Researcher: What surface does this minibinder cover?

Modeller: A mostly helical patch, mixing aromatic, polar and charged side chains, on a bacterial polymerase beta nucleotidyltransferase domain-containing protein. The 68-residue binder lays two helices against it. All structures and binding outcomes here are computed predictions, not laboratory measurements.

Researcher: The target sequence is: MAQTKKLISVEEIKDRLEPVFQDEGLQLVLLFGSVVSGGPHRHSDIDIAFLFDTTVDILSLTNRVIRLLHVDNIDVIDLSHASPLLKFSIVNKSKCLYEREDGIFNTFYSLAFRMYIDTKKLRDARALAIKHFLRERGLG

The starting binder, our first reference, is: SELAAVEALLAALHAIMEALSREQERRAAIPGEEVKPERNRAFDAVRHATSEVIEKFERAEELEEELQ

Backbone model:
């Protein structure tokens, strides 16, 4: 079998991102997607989510991550602007690379869970209302 | 119904997560509080269980929509 060192490990990603961990306002860095769910297979995308307590320029951050990792197949997510569904999806499929203080990930997970539960009731009520509207008009 | 049972399970997991989160906040306010690895393991266990329930729940919803 040919020896390959082209697959980047979670530990190497964490080490290469160390300069970003020094950024002011950074609270949490989560790695998710295919790189986490079974290790990289083929040309896996690297999906990274960042939580800042300040405004961040996501394009600038993305370019910096690309330079640090020496890859260009990267998706960068700003967790503060992610929808409740996206927040909860990410935290359920992620590995925490960095938290500013112990417990931040657990706190964010708990909040995302609450938001998922609260918005699920609204989503279900809306779907039911749409179904009833369509049935009353013979469309569904 | 099965959907009601899954929702009750999610509510129970959420209540446990909330309790763990409150205990974490309470302990963090105590000077000299020792790090308790079992607390992080409890969070991880609840997160893992929740992820499995969510995956099954979302898959069941997809199948139900396809049948309608």
């Amino acid at each position: 079998m040919a020896q390959t060192k082209k697959l980047i490990s979670v530990e190497e990603i964490k080490d290469r991102l160390e300069p970003v961990f020094q950024d002011e306002g950074l609270q949490l860095v989560l790695l998710f997607g295919s790189v986490v769910s079974g290790g990289p297979h083929r040309h896996s995308d690297i999906d990274i989510a960042f939580l800042f307590d300040t405004t961040v320029d996501i394009l600038s951050l993305t370019n910096r991550v690309i330079r640090l990792l020496h890859v260009d197949n990267i998706d960068v997510i700003d967790l503060s602007h992610a929808s409740p569904l996206l927040k909860f999806s990410i935290v359920n499929k992620s590995k925490c690379l960095y938290e500013r203080e112990d417990g931040i990930f657990n706190t964010f997970y708990s909040l995302a869970f609450r938001m998922y539960i609260d918005t699920k009731k609204l989503r279900d009520a809306r779907a039911l209302a749409i179904k009833h509207f369509l049935r009353e008009r013979g469309l569904g | 119904s099965e959907l009601a049972a899954v929702e009750a399970l999610l509510a129970a997991l959420h209540a446990i997560m909330e309790a763990l989160s409150r205990e974490q906040e309470r302990r963090a306010a105590i000077p000299g509080e020792e790090v308790k690895p079992e607390r992080n393991r409890a969070f991880d266990a609840v997160r893992h269980a929740t992820s499995e329930v969510i995956e099954k729940f979302e898959r069941a919803e997809e199948l139900e929509e396809e049948l309608q």

Each mutant is compared with the reference, meaning the best design so far. What does A to L at position 28 do?

Modeller: Binder A28, on the first helix, has no lasting contact with the target. Predicted affinity is essentially unchanged. The leucine only grazes target D102, probably too lightly to matter, and the reference stays.

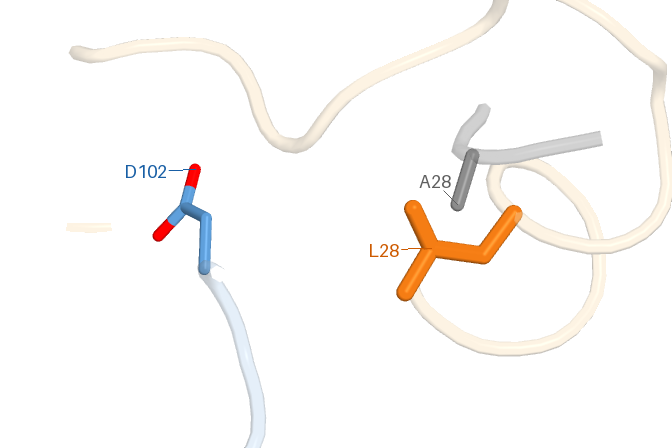
A to L at position 28 near target D102, with the old side chain gray, the new one orange and target residues blue. In every panel, a dashed line is a polar contact in that particular model; some don't hold up in repeat predictions, and the text doesn't count them.

Researcher: What about E to D at position 18 with R to Q at position 47?

Modeller: Binder E18 brushes target S110 and R114, while R47, on the second helix, lies against target F105 and Y109 and hydrogen-bonds to N106. Predicted affinity decreases sharply. No reliable bound arrangement emerges. Glutamine may lack arginine's reach, but the two changes cannot be separated.

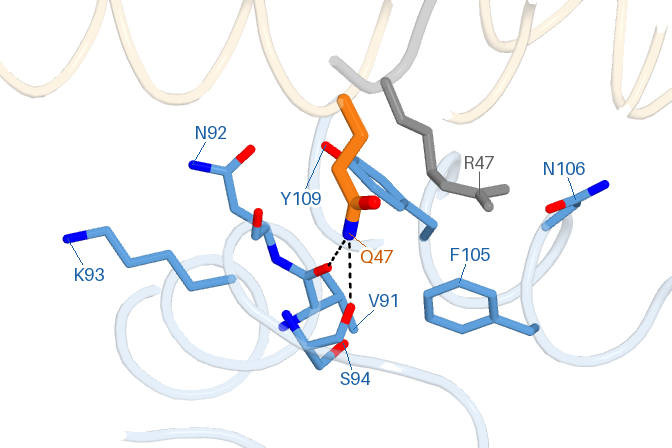
R to Q at position 47, with target residues including F105, N106 and Y109.

Researcher: And S to E at position 51?

Modeller: Binder S51, on the second helix, nestles against target N92, hydrogen-bonding to its backbone and side chain. The change is predicted to destabilize the complex greatly. The mutant's placement is uncertain, but a long, charged side chain plausibly cannot fit where the small hydroxyl does.

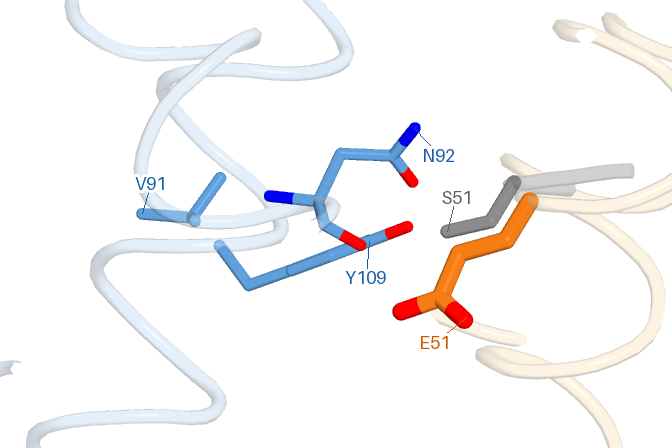
S to E at position 51, with target V91, N92 and Y109.

Researcher: How about S to K at position 21 with F to Y at position 57?

Modeller: Binder S21 lightly touches target S110, and binder F57 rests on target K120. Computed binding goes far down, leaving no dependable contacts to inspect. Lysine might crowd the interface, or tyrosine's hydroxyl might be poorly accommodated.

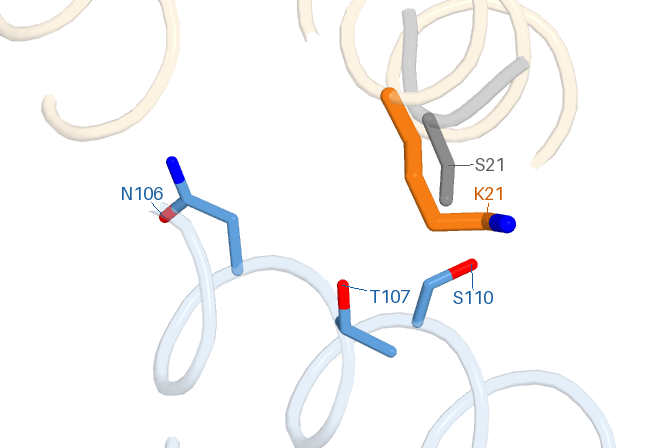
S to K at position 21, with target N106, T107 and S110.

Researcher: And S to L at position 21 with E to Y at position 58?

Modeller: Binder S21 has that light touch on target S110, while E58, on the second helix, has no steady partner. The pair is expected to reduce affinity, and the binding geometry is unresolved. Both mutants that enlarge position 21 lose ground, suggesting limited room, though each carries another change.

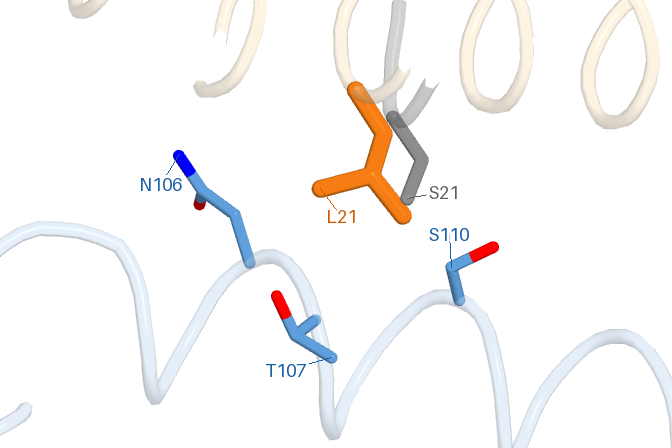
S to L at position 21, with target N106, T107 and S110.

Researcher: What happens with H to D at position 14?

Modeller: Binder H14, on the first helix, sits against target F113, R114 and I117. Aspartate is strongly disfavored by the calculation, with no trustworthy placement. Although it could in principle pair with the arginine, a short carboxylate is probably a poor substitute for a ring beside hydrophobic groups.

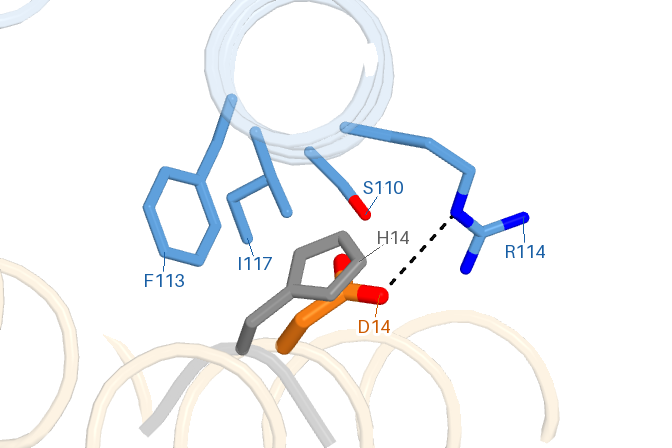
H to D at position 14, with target S110, F113, R114 and I117.

Researcher: And T to F at position 50?

Modeller: Binder T50, on the second helix, contacts target F113. There is a large decrease in predicted affinity, and the binder finds no convincing position. Aromatic neighbors do not guarantee space for another ring, and this one may hold the helices apart.

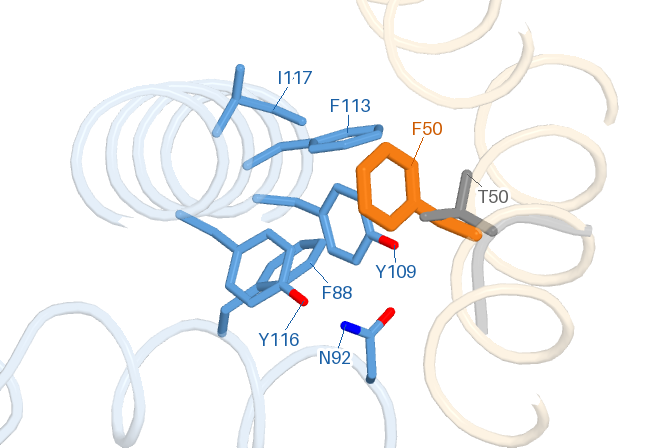
T to F at position 50, overlaid on the earlier pose, with target residues including F88, Y109 and F113.

Researcher: What does Q to Y at position 24 give?

Modeller: Binder Q24, on the first helix, lies against target G103 and hydrogen-bonds to its backbone and to target T107. Computed binding goes down steeply. The new contacts cannot be assigned, but a rigid ring seems unlikely to reproduce the amide's bonds.

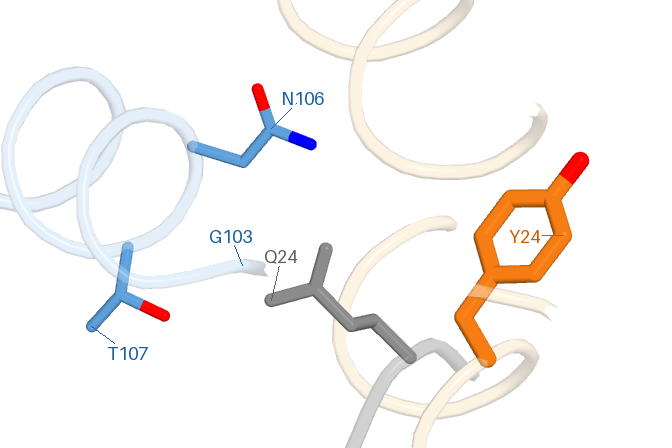
Q to Y at position 24, overlaid on the earlier pose, with target G103, N106 and T107.

Researcher: And Q to M at position 24?

Modeller: This replaces the same glutamine, bonded to target G103 and T107. It too is expected to reduce affinity greatly, again without a settled arrangement. Methionine is flexible and similar in size, which suggests that the amide's hydrogen bonding is what matters in this pose.

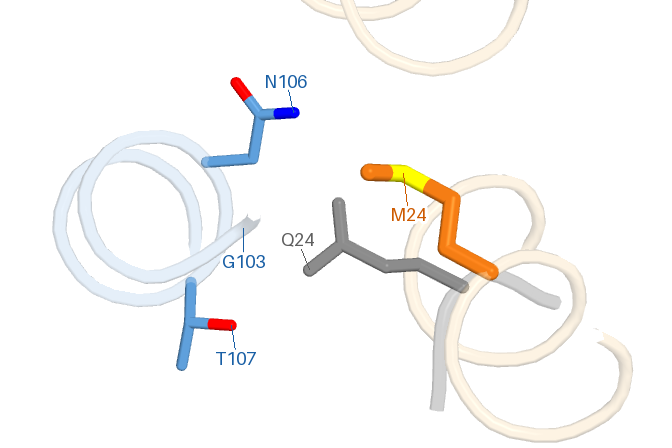
Q to M at position 24, overlaid on the earlier pose, with target G103, N106 and T107.

Researcher: What about S to N at position 51?

Modeller: The binder's serine is the one bonded to target N92. The calculation strongly disfavors asparagine and yields no reliable geometry. Taken with the glutamate mutant, this suggests that polarity is not enough and the site needs something small.

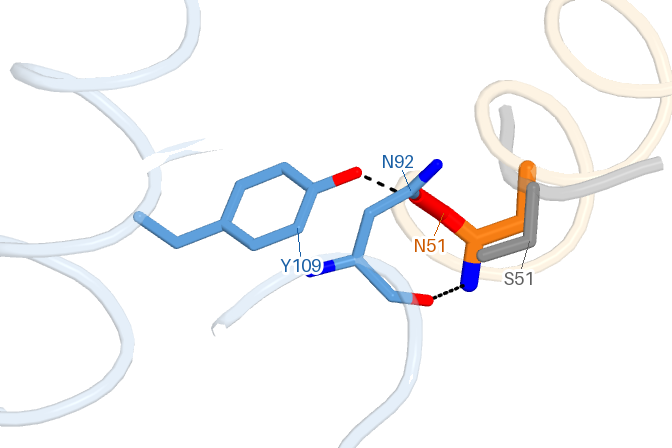
S to N at position 51, with target N92 and Y109.

Researcher: And I to V at position 54?

Modeller: Binder I54, on the second helix, presses against target F88 and Y116. Predicted affinity increases, and this mutant becomes the reference. Valine keeps the F88 contact and gives up Y116. The contacts alone do not explain the gain, though a smaller branched side chain may seat more easily.

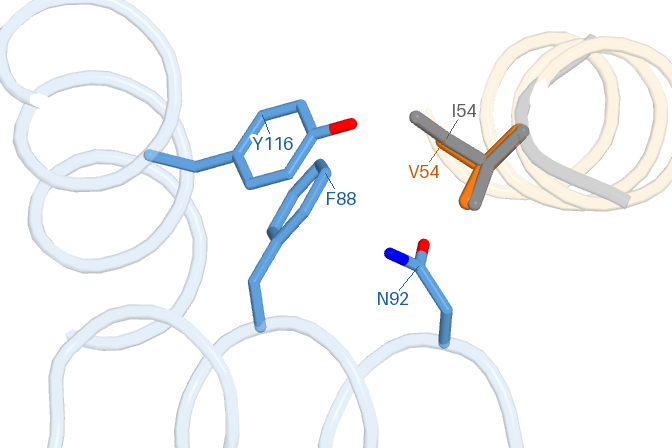
I to V at position 54, with target F88, N92 and Y116.

Researcher: How about L to Y at position 13 with M to G at position 17?

Modeller: Both first-helix residues touch target F113, and M17 also covers target Y109 and S110. The pair is predicted to destabilize the complex severely, with no credible pose. Glycine removes packing surface and tends to weaken helices, while tyrosine adds bulk, so either could be responsible.

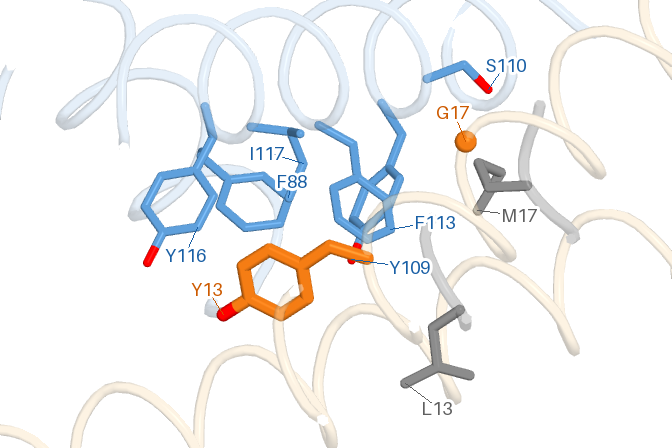
L to Y at position 13 and M to G at position 17, overlaid on the earlier pose, with target residues including Y109, S110 and F113.

Researcher: And A to V at position 5 with T to V at position 50?

Modeller: Binder A5 has no persistent target contact, and T50 meets target F113. Computed binding goes down. V5 remains unengaged, V50 touches target F88 as well as F113, and binder V54 reaches target Y116. However, binder M17 loses target F113, binder N40 loses its hydrogen bond to target N106, and binder S51 no longer packs against target N92. Those losses may outweigh the gains, though neither change is isolated.

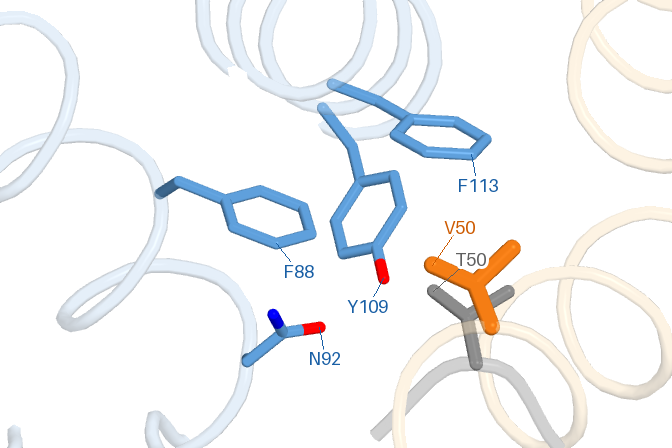
T to V at position 50, with target F88, N92, Y109 and F113.

Researcher: What about E to R at position 7?

Modeller: Binder E7, early in the first helix, lies near target D124, another negative charge. The change is expected to enhance affinity and joins V54 in the reference. Arginine leans on target L122, and binder E58 gains a hydrogen bond to target Y116. Relief of repulsion and the added contacts probably both help.

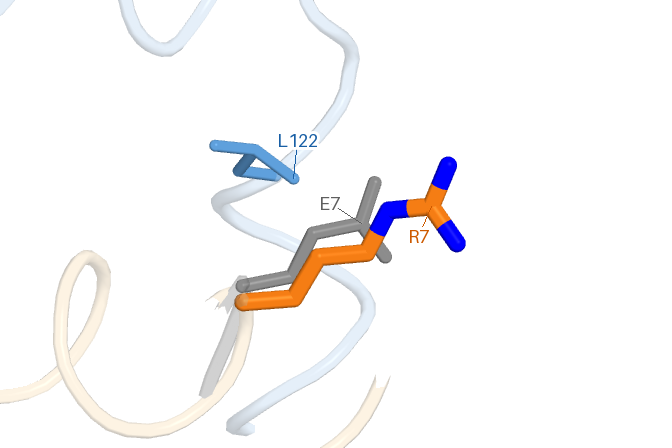
E to R at position 7 beside target L122, with the old binder overlaid on the new pose.

Researcher: And R to L at position 27 with A to L at position 28?

Modeller: Neither first-helix residue holds a steady target contact. Predicted affinity increases greatly, and both changes enter the reference. The binder shifts, with L28 settling on target N106 while L27 stays unengaged. Binder M17 trades target Y109 for I117, binder S21 meets target F113, and binder H14 leaves target F113 and I117. Binder R7 also approaches the like-charged target K131.

L28 alone makes no real difference in the starting design, so the gain may depend on L27, on the pair, or on the changes already adopted. It probably reflects a repositioning of the whole interface.

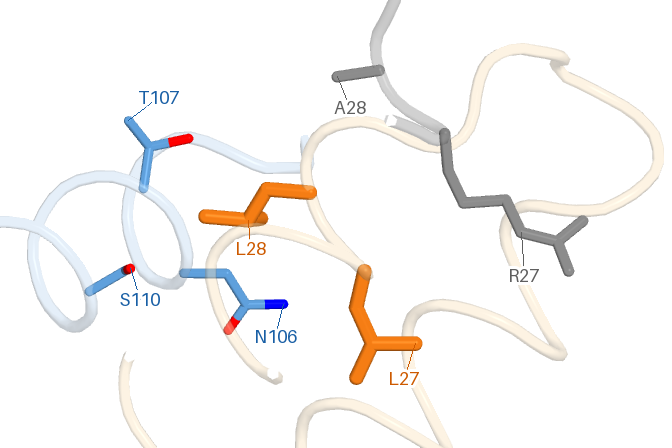
R to L at position 27 and A to L at position 28, with target N106, T107 and S110 and the old binder overlaid on the new pose.

Researcher: What about E to Q at position 18 with Q to W at position 24?

Modeller: Binder E18 now forms salt bridges with target R114 and K121, and Q24 rests on target Y109. Computed binding holds about level, so the reference stays. Q18 merely skims target I117, while W24 spreads over target N106, Y109, S110 and F113. Binder L20, L28 and S51 gain contacts with target F113, T107 and N92, respectively, and binder R22 moves away from the like-charged target R114. Hydrogen bonds from binder S21 to target R114 and binder N40 to target D102 disappear.

Added packing may offset the lost polar interactions. Position 24 probably tolerates a ring here because its glutamine no longer makes the original hydrogen bonds.

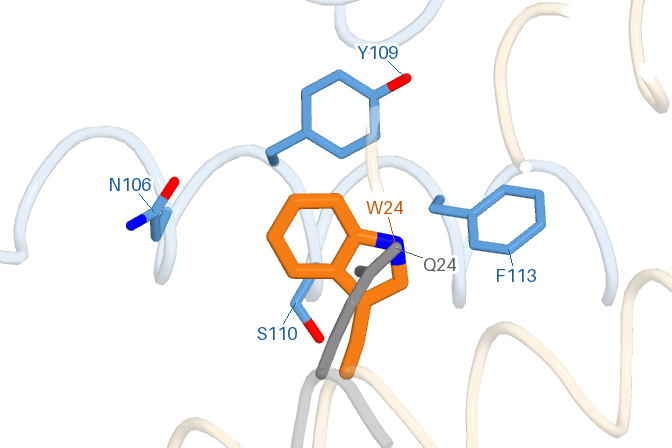
Q to W at position 24, with target N106, Y109, S110 and F113.

Researcher: Which design comes out best overall?

Modeller: The one carrying R7, L27, L28 and V54, with predicted affinity far above the start and a confidently modelled interface. Its sequence is: SELAAVRALLAALHAIMEALSREQERLLAIPGEEVKPERNRAFDAVRHATSEVVEKFERAEELEEELQ

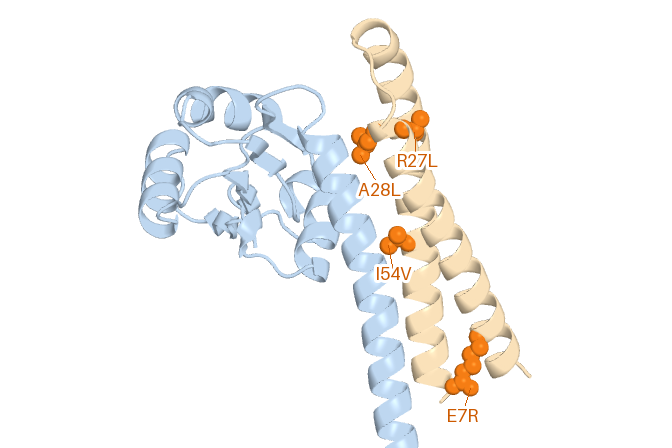
The final complex, with the target pale blue, the binder pale orange and side chains that differ from the start as orange spheres.

Researcher: What does this target want from a binder?

Modeller: The predictions favor closely fitted packing over target F88, F105, Y109, F113 and Y116. The binder supplies flexible M17, aromatic F43, long R47 and compact S21, T50 and V54. Leucines at 27 and 28 are favored together, with L28 against target N106.

Around that core, they favor complementary charges: binder E18 and E25 with target R114, binder E61 with target K120, and binder K36 with target D102. These pairings come from the final model and are not tested singly. Position 7 does better with arginine than glutamate.

In the starting pose, the predictions argue against aspartate at 14, phenylalanine at 50, larger polar residues at 51, and tyrosine or methionine at 24. Such preferences may change when the binder shifts, so each side chain is best judged against the neighbors it currently has.